# Side-chain substitutions in a minibinder against a Pyrobaculum YbaK-type protein

The target was a YbaK/aminoacyl-tRNA synthetase-associated domain-containing protein from Pyrobaculum: MSRISLEDFGEVIRLAEPVRTVKEAARAVGVEEGKIVKTLVVKCGGEFKAYIIRGTKKLDLKKLGCSMATPQEVLNMTGYPVGGVPPVLNIPVYIDIDLLKDEYVYGGGGDDYSLLKFQPRVLVERGVAKPVEL

The starting design was an 88-residue minibinder: GVFVKPEELEGPVEVEIVENSSEKLERFIRALEVYVDWGALEGALVKAEGDEIEVKVKINGEVYSFIITSEEIEEVEKRINKIINKLN

Predicted starting complex, target first:
Amino acid sequence: MSRISLEDFGEVIRLAEPVRTVKEAARAVGVEEGKIVKTLVVKCGGEFKAYIIRGTKKLDLKKLGCSMATPQEVLNMTGYPVGGVPPVLNIPVYIDIDLLKDEYVYGGGGDDYSLLKFQPRVLVERGVAKPVEL
Amino acid sequence: GVFVKPEELEGPVEVEIVENSSEKLERFIRALEVYVDWGALEGALVKAEGDEIEVKVKINGEVYSFIITSEEIEEVEKRINKIINKLN
Repeated sequence: MSRISLEDFGEVIRLAEPVRTVKEAARAVGVEEGKIVKTLVVKCGGEFKAYIIRGTKKLDLKKLGCSMATPQEVLNMTGYPVGGVPPVLNIPVYIDIDLLKDEYVYGGGGDDYSLLKFQPRVLVERGVAKPVEL
Repeated sequence: GVFVKPEELEGPVEVEIVENSSEKLERFIRALEVYVDWGALEGALVKAEGDEIEVKVKINGEVYSFIITSEEIEEVEKRINKIINKLN
């Protein structure tokens, strides 16, 4: 299973300093924290899935019938470390429908030194993420 | 906060071994920082014994136990506690 080219879905922004928090990411690209998104890898009934949500939002894993994937499981299933998981993956990806209001958001770019600026609508239009109401 | 009674960290436990590998350890440390930033931790307990550290965290009602081994265990424990203490 090969990694997907993130540049096909947005602009990869290389950072001079590592970012590890929503606040740091927002400052690095000069946007409000609500423009930062996170990709959570979860395990639901033995299947791994990912949810894209605003960095300022919390996902109710019990409501979804899921648990948080461990750091090793995230790496094994996606090829990316926790905190660097991009919004395009080879496992099922769901995106919070609220994000479709934004023209651009910034998510994980594969590591501490990269962010991906992307259009949430493009992920849905290309069938690589399914919108959900969260 | 982060200081909860040990029995509040009981329940189904997912165990992950974090071997003394520079790469695995740094990935775990990063994940812990991310969990704290996301507000995902409902509780945490750090126990150091010999050359092992057990970090128990509770996320959405599930308990995860990470067993870290390191030849530099005192420095690793210091880094972990610094991150966990941000929950206070």

The binder's first helix lay across a target surface that included Arg20 to Val22, Lys38, Leu40, Pro71, Val82 and Gly83. Its strands and a connecting loop met the target near Leu61 and from Ser67 to Gln72.

All structures and effects described here came from comparing computed models, and none was measured. Each candidate carried one substitution and was compared with the reference, the best design up to that point.

## Candidate 1: G39E

Binder Gly39, in the loop after the first helix, made a backbone hydrogen bond to target Lys58. The G39E variant was predicted to lose much of its affinity. It could not be placed reliably on the target, which left the cause unclear.

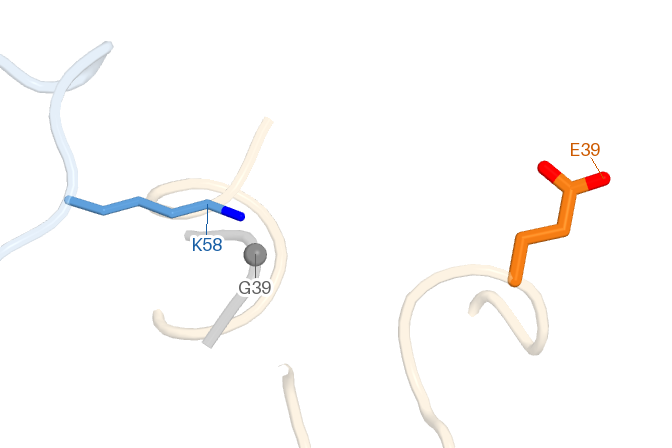
G39E overlaid on the earlier design's pose near target Lys58, with the old side chain gray, the new one orange and target residues blue. Throughout, dashed lines are the polar contacts of just the one model drawn; the text follows the consensus of the predictions, so the two can differ.

## Candidate 2: D37E

Asp37, in the binder's first helix, rested against target Thr21 and hydrogen-bonded to the backbone of Val22. Introducing D37E sharply lowered the predicted affinity. Glutamate kept both contacts, but others disappeared, including the salt bridge from binder Glu33 to target Arg20. Accommodating the longer side chain may have shifted the binder.

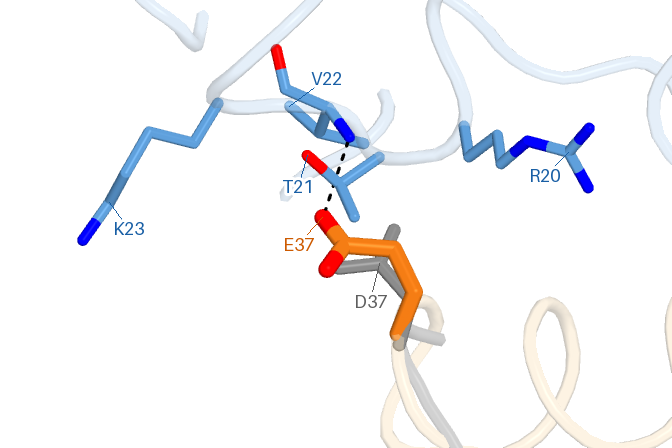
D37E beside target Arg20, Thr21, Val22 and Lys23.

## Candidate 3: V34E

Val34, on the same binder helix, sat against target Val82 and Gly83. Predicted binding after V34E was greatly reduced. No dependable binding arrangement emerged, perhaps because a carboxylate is costly to bury against a nonpolar patch.

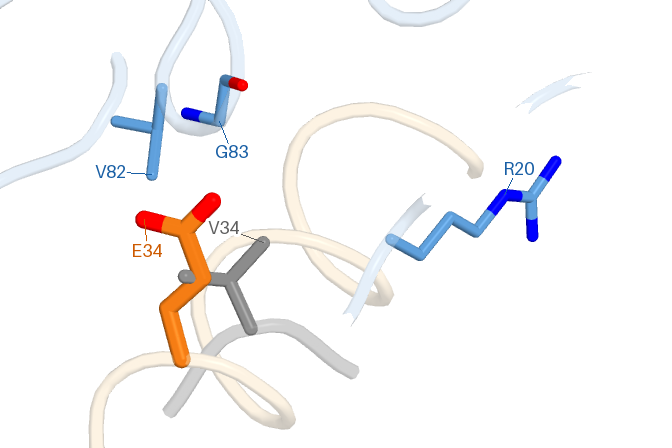
V34E with target Arg20, Val82 and Gly83.

## Candidate 4: I59L

Ile59, in the binder's third strand, contacted target Met68. The I59L variant was predicted to be better able to bind, and it became the reference. Leucine only grazed Met68, but binder Trp38 now reached that methionine. Moving the side chain's branch point may have let neighboring residues settle more closely.

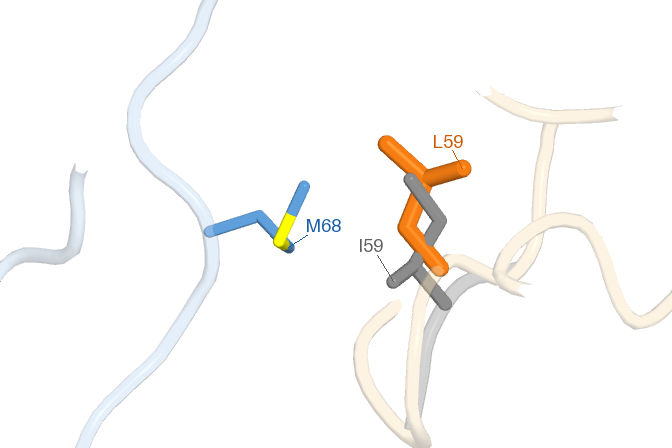
I59L next to target Met68.

## Candidate 5: E14D

In the new reference, Glu14 on the binder's first strand formed a salt bridge with target Lys43, while lying near the like-charged Glu73. As a result of E14D, predicted affinity fell. Aspartate made no lasting contact with the target, probably because it was too short to reach the lysine.

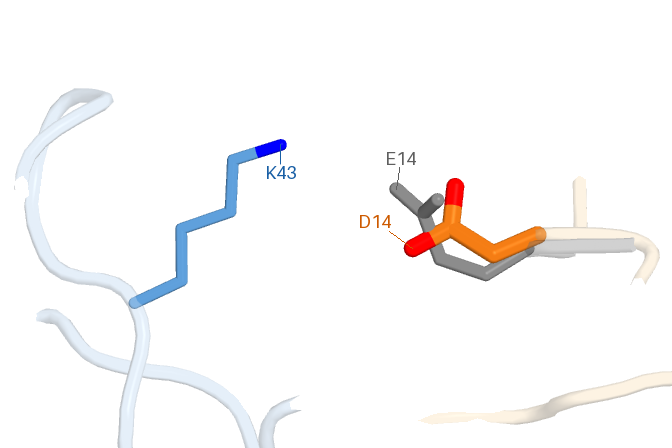
E14D and target Lys43.

## Candidate 6: Y35R

Tyr35, in the binder's first helix, lay against target Met68. The Y35R variant was expected to bind far more weakly. Its position on the target was uncertain. A flexible, charged arginine was probably a poor replacement for an aromatic ring on this largely nonpolar surface.

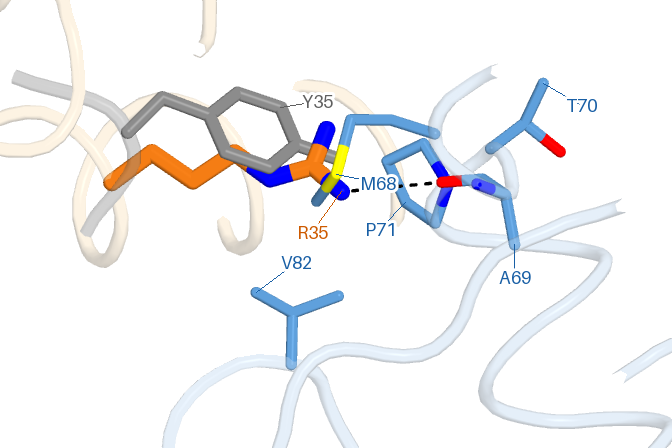
Y35R among target Met68, Ala69, Thr70, Pro71 and Val82.

## Candidate 7: E33Q

Glu33, also in the binder's first helix, formed a salt bridge with target Arg20. Introducing E33Q left the predicted affinity about the same, and the reference was retained. The neutral glutamine scarcely met Arg20, suggesting that the ion pair contributed little. Salt bridges exposed to water often behave this way.

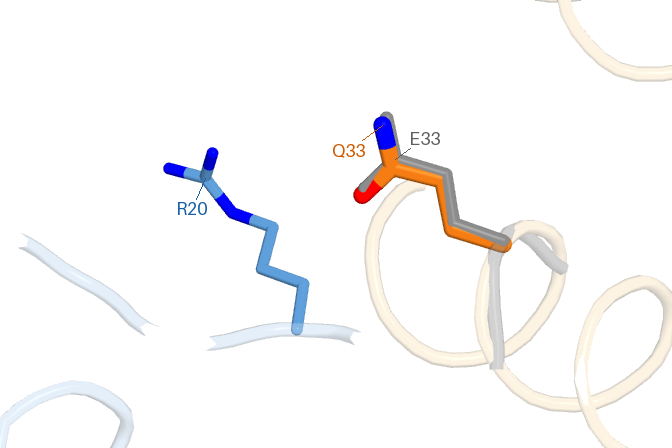
E33Q beside target Arg20.

## Candidate 8: D37N

This substitution put an amide in place of the carboxylate of binder Asp37, the partner of target Thr21 and Val22. Modelled binding after D37N was much weaker, and no clear docking position was found. Since glutamate had also fared badly, the site appeared to need both a short side chain and a negative charge. That combination suits the exposed backbone NH groups at the start of a helix, where Val22 lay.

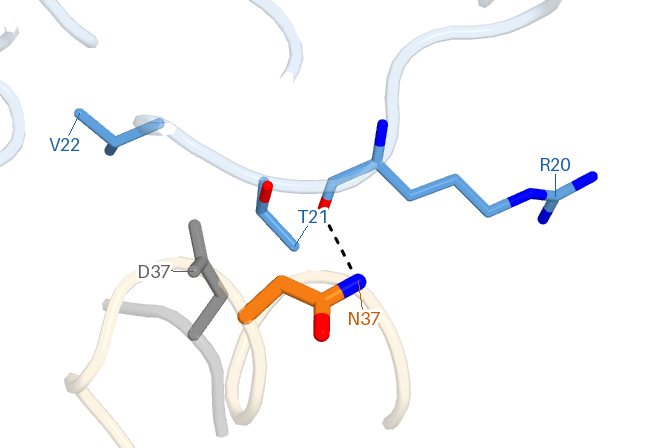
D37N with target Arg20, Thr21 and Val22.

## Candidate 9: W38D

Trp38, at the end of the binder's first helix, contacted target Lys38, Leu40 and Met68. The W38D variant was predicted to be far less able to bind. It had no well-defined placement. Although a target lysine was nearby, a small acid presumably could not replace the broad nonpolar face of the indole.

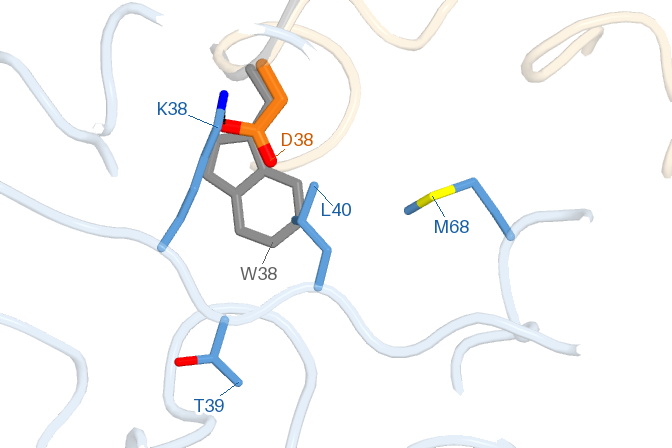
W38D near target Lys38, Thr39, Leu40 and Met68.

## Candidate 10: G61W

Gly61, in a binder loop, made only glancing contact with target Lys62. With G61W, computed affinity declined. Tryptophan lay against target Lys62 and Cys66 and hydrogen-bonded to the Cys66 backbone. Contacts along the binder's helix also grew, while binder Glu16 lost its hydrogen bond to the backbone of target Gln72. The added contacts may not have repaid the strain of replacing a loop glycine with so bulky a residue.

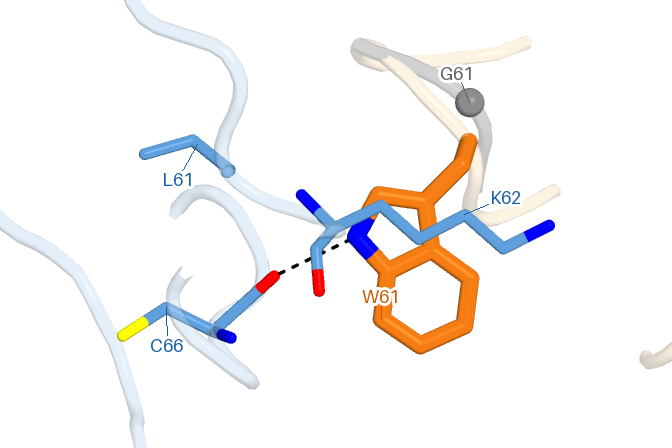
G61W with target Leu61, Lys62 and Cys66.

## Candidate 11: N60Q

Asn60, in the same binder loop, hydrogen-bonded to the backbone of target Leu59 and touched target Leu61. The N60Q variant was predicted to gain affinity, and it became the reference, carrying I59L with it. Glutamine kept both interactions, and the distant binder Arg30 gained a hydrogen bond to the backbone of target Arg20. The longer amide may have allowed better overall seating, although the local contacts did not explain the gain.

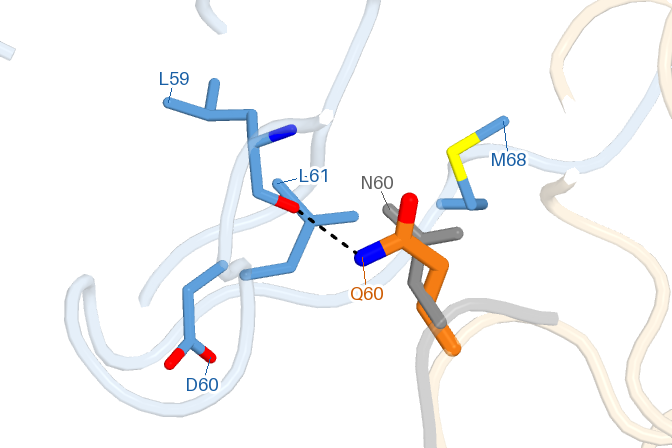
N60Q among target Leu59, Asp60, Leu61 and Met68.

## Candidate 12: G39E

In this reference, binder Gly39 only brushed target Lys58. Introducing G39E now left the predicted affinity essentially unchanged, and the substitution was not kept. Glutamate lay along Lys58 and formed a salt bridge with it, without net benefit. The contrast with the earlier G39E candidate suggested that tolerance here depended on the rest of the binder, which now contained both I59L and N60Q.

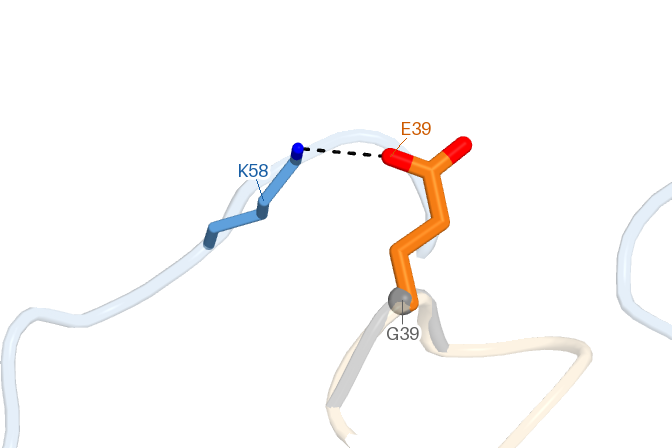
G39E beside target Lys58.

## Candidate 13: R30K

Arg30, in the binder's first helix, hydrogen-bonded to the backbones of target Val19 and Arg20. It also rested against target Arg20 and Asp112, forming a salt bridge with the latter. Predicted binding after R30K was about the same, so the reference stood. Lysine preserved the packing and the salt bridge but not the backbone hydrogen bonds, which therefore seemed dispensable.

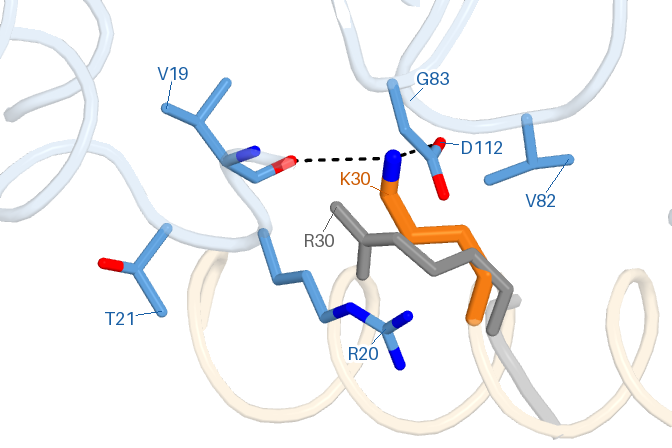
R30K with target Val19, Arg20, Thr21, Val82, Gly83 and Asp112.

## Candidate 14: Q60P

Binder Gln60 touched target Leu61 and hydrogen-bonded to the backbone of target Leu59. The Q60P variant was predicted to be less able to bind. Proline contacted target Leu61 and Met68, and its backbone hydrogen-bonded to that of Met68. However, the bond to target Leu59 vanished, as did the packing of binder Tyr64 against Met68. Losing the amide and stiffening the loop probably outweighed the new contacts.

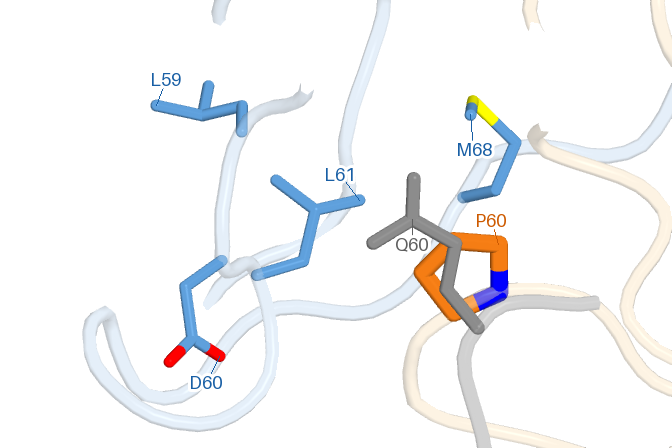
Q60P among target Leu59, Asp60, Leu61 and Met68.

## Candidate 15: L59P

Binder Leu59 made light contact with target Met68 from the third strand. As a result of L59P, much of the predicted affinity was lost. Proline sat more firmly against Met68, but binder Glu14 lost its salt bridge to target Lys43, and binder Glu16 and Arg30 lost hydrogen bonds to the target backbone. Proline lacks a backbone NH and may have distorted the strand.

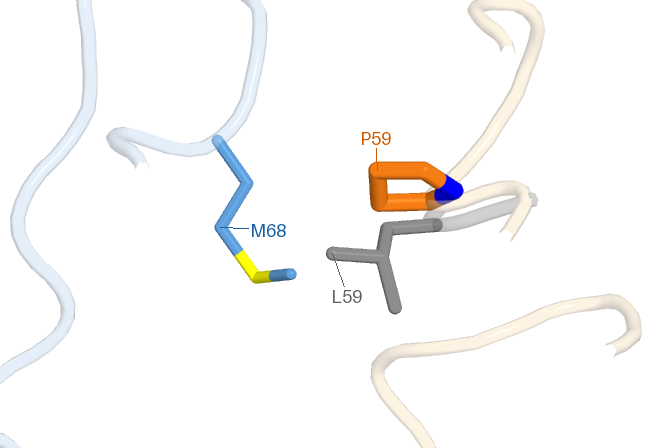
L59P next to target Met68.

## Candidate 16: L59N

Here a polar side chain replaced binder Leu59 beside target Met68. The L59N variant was expected to lose affinity. Asparagine only skimmed target Leu61 and Met68, though binder Tyr35 and Gln60 gained hydrogen bonds to the target backbone. Taken with the isoleucine and proline results, this suggested that the position favored a nonpolar, strand-compatible residue whose shape mattered more than its direct contact.

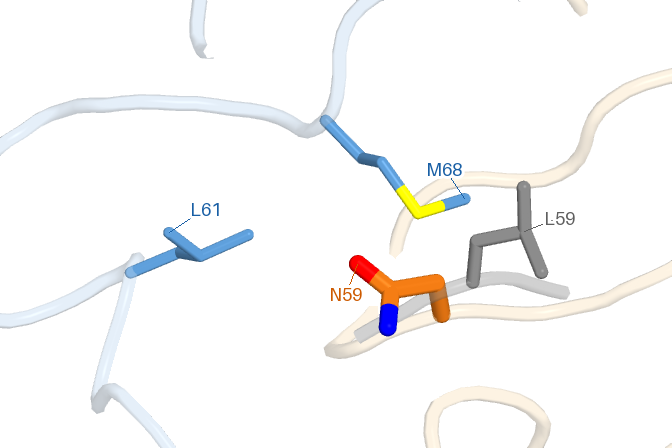
L59N with target Leu61 and Met68.

## Candidate 17: F66H

Phe66, in the binder's fourth strand, lay against target Pro71. Introducing F66H greatly lowered the predicted affinity. Histidine held no consistent contact with the target, and binder Tyr64 came away from target Met68. The smaller, more polar ring probably could not match phenylalanine's hydrophobic contact with the proline.

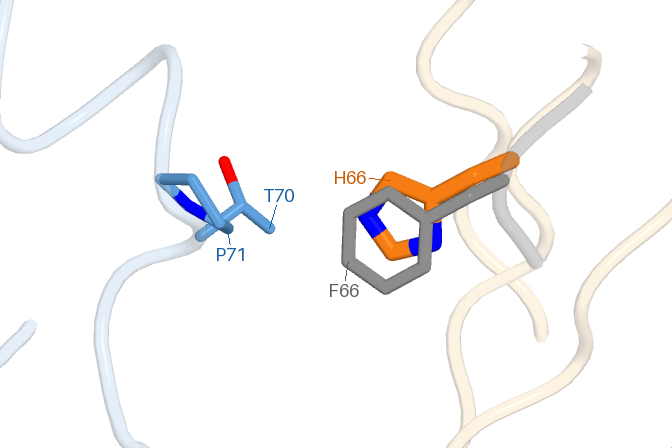
F66H near target Thr70 and Pro71.

## Candidate 18: R30I

This substitution removed the charge of binder Arg30, which paired with target Asp112 and hydrogen-bonded to the Val19 and Arg20 backbones. Modelled binding after R30I was roughly unchanged, and arginine was retained. Isoleucine kept only the contact with target Arg20. Together with R30K, this implied that neither the hydrogen bonds nor the salt bridge was essential.

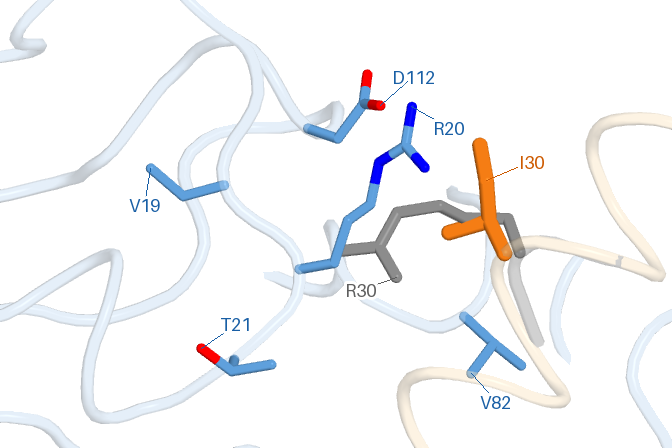
R30I with target Val19, Arg20, Thr21, Val82 and Asp112.

## Candidate 19: V34E

Binder Val34 still rested against target Val82 and Gly83 in the reference carrying I59L and N60Q. The V34E variant was predicted to be less able to bind, though the loss was smaller than in the starting design. Glutamate touched Val82 and formed a salt bridge with target Lys38, but it no longer met Gly83, and binder Glu14 lost its pairing with target Lys43. In both backgrounds, a compact nonpolar residue seemed to suit this patch better.

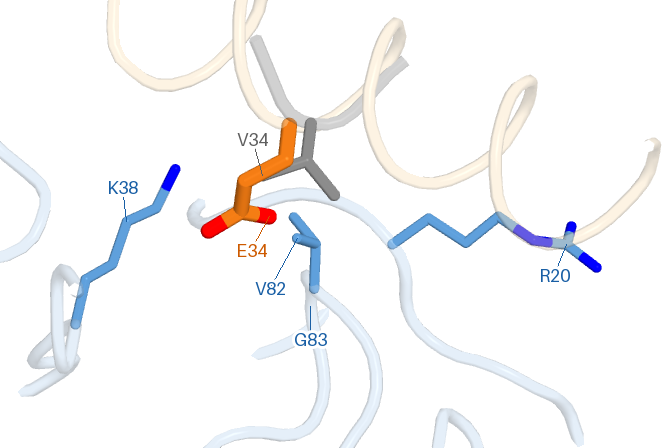
V34E with target Arg20, Lys38, Val82 and Gly83.

## The final design

The best design overall was candidate 11, which combined I59L and N60Q: GVFVKPEELEGPVEVEIVENSSEKLERFIRALEVYVDWGALEGALVKAEGDEIEVKVKLQGEVYSFIITSEEIEEVEKRINKIINKLN

Its interface was modelled with confidence, and it was predicted to bind far better than the starting design.

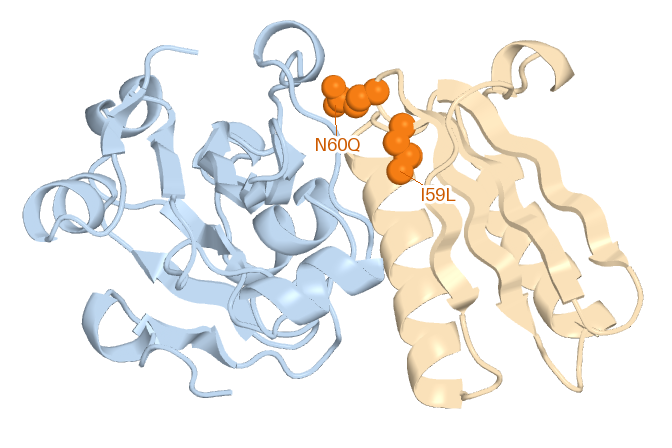
The final complex, with the target pale blue, the binder pale orange and the side chains that differ from the start shown as orange spheres.

## What the target favors in a binder

The predictions favored a nonpolar center. Binder Val34 supplied a compact side chain against target Val82 and Gly83, while the aromatic Tyr35, Trp38 and Phe66 covered target Leu40, Met68 and Pro71. Charged or more polar replacements at these positions all weakened predicted binding.

Among the polar contacts, reach mattered. The models preferred aspartate at binder position 37 for the backbone of target Val22, glutamate at 14 for target Lys43, and glutamine at 60 for the backbone of target Leu59. Leucine was the best residue tried at binder position 59, beside target Met68. Binder positions 30 and 33 were more forgiving, and giving up the salt bridge at either carried no clear predicted cost.

The predictions argued against proline at binder position 59 or 60, asparagine at 59 and bulky tryptophan at 61. Glutamate at 39 was neutral at best. A new salt bridge or extra packing was not enough in itself, especially where established contacts were lost elsewhere.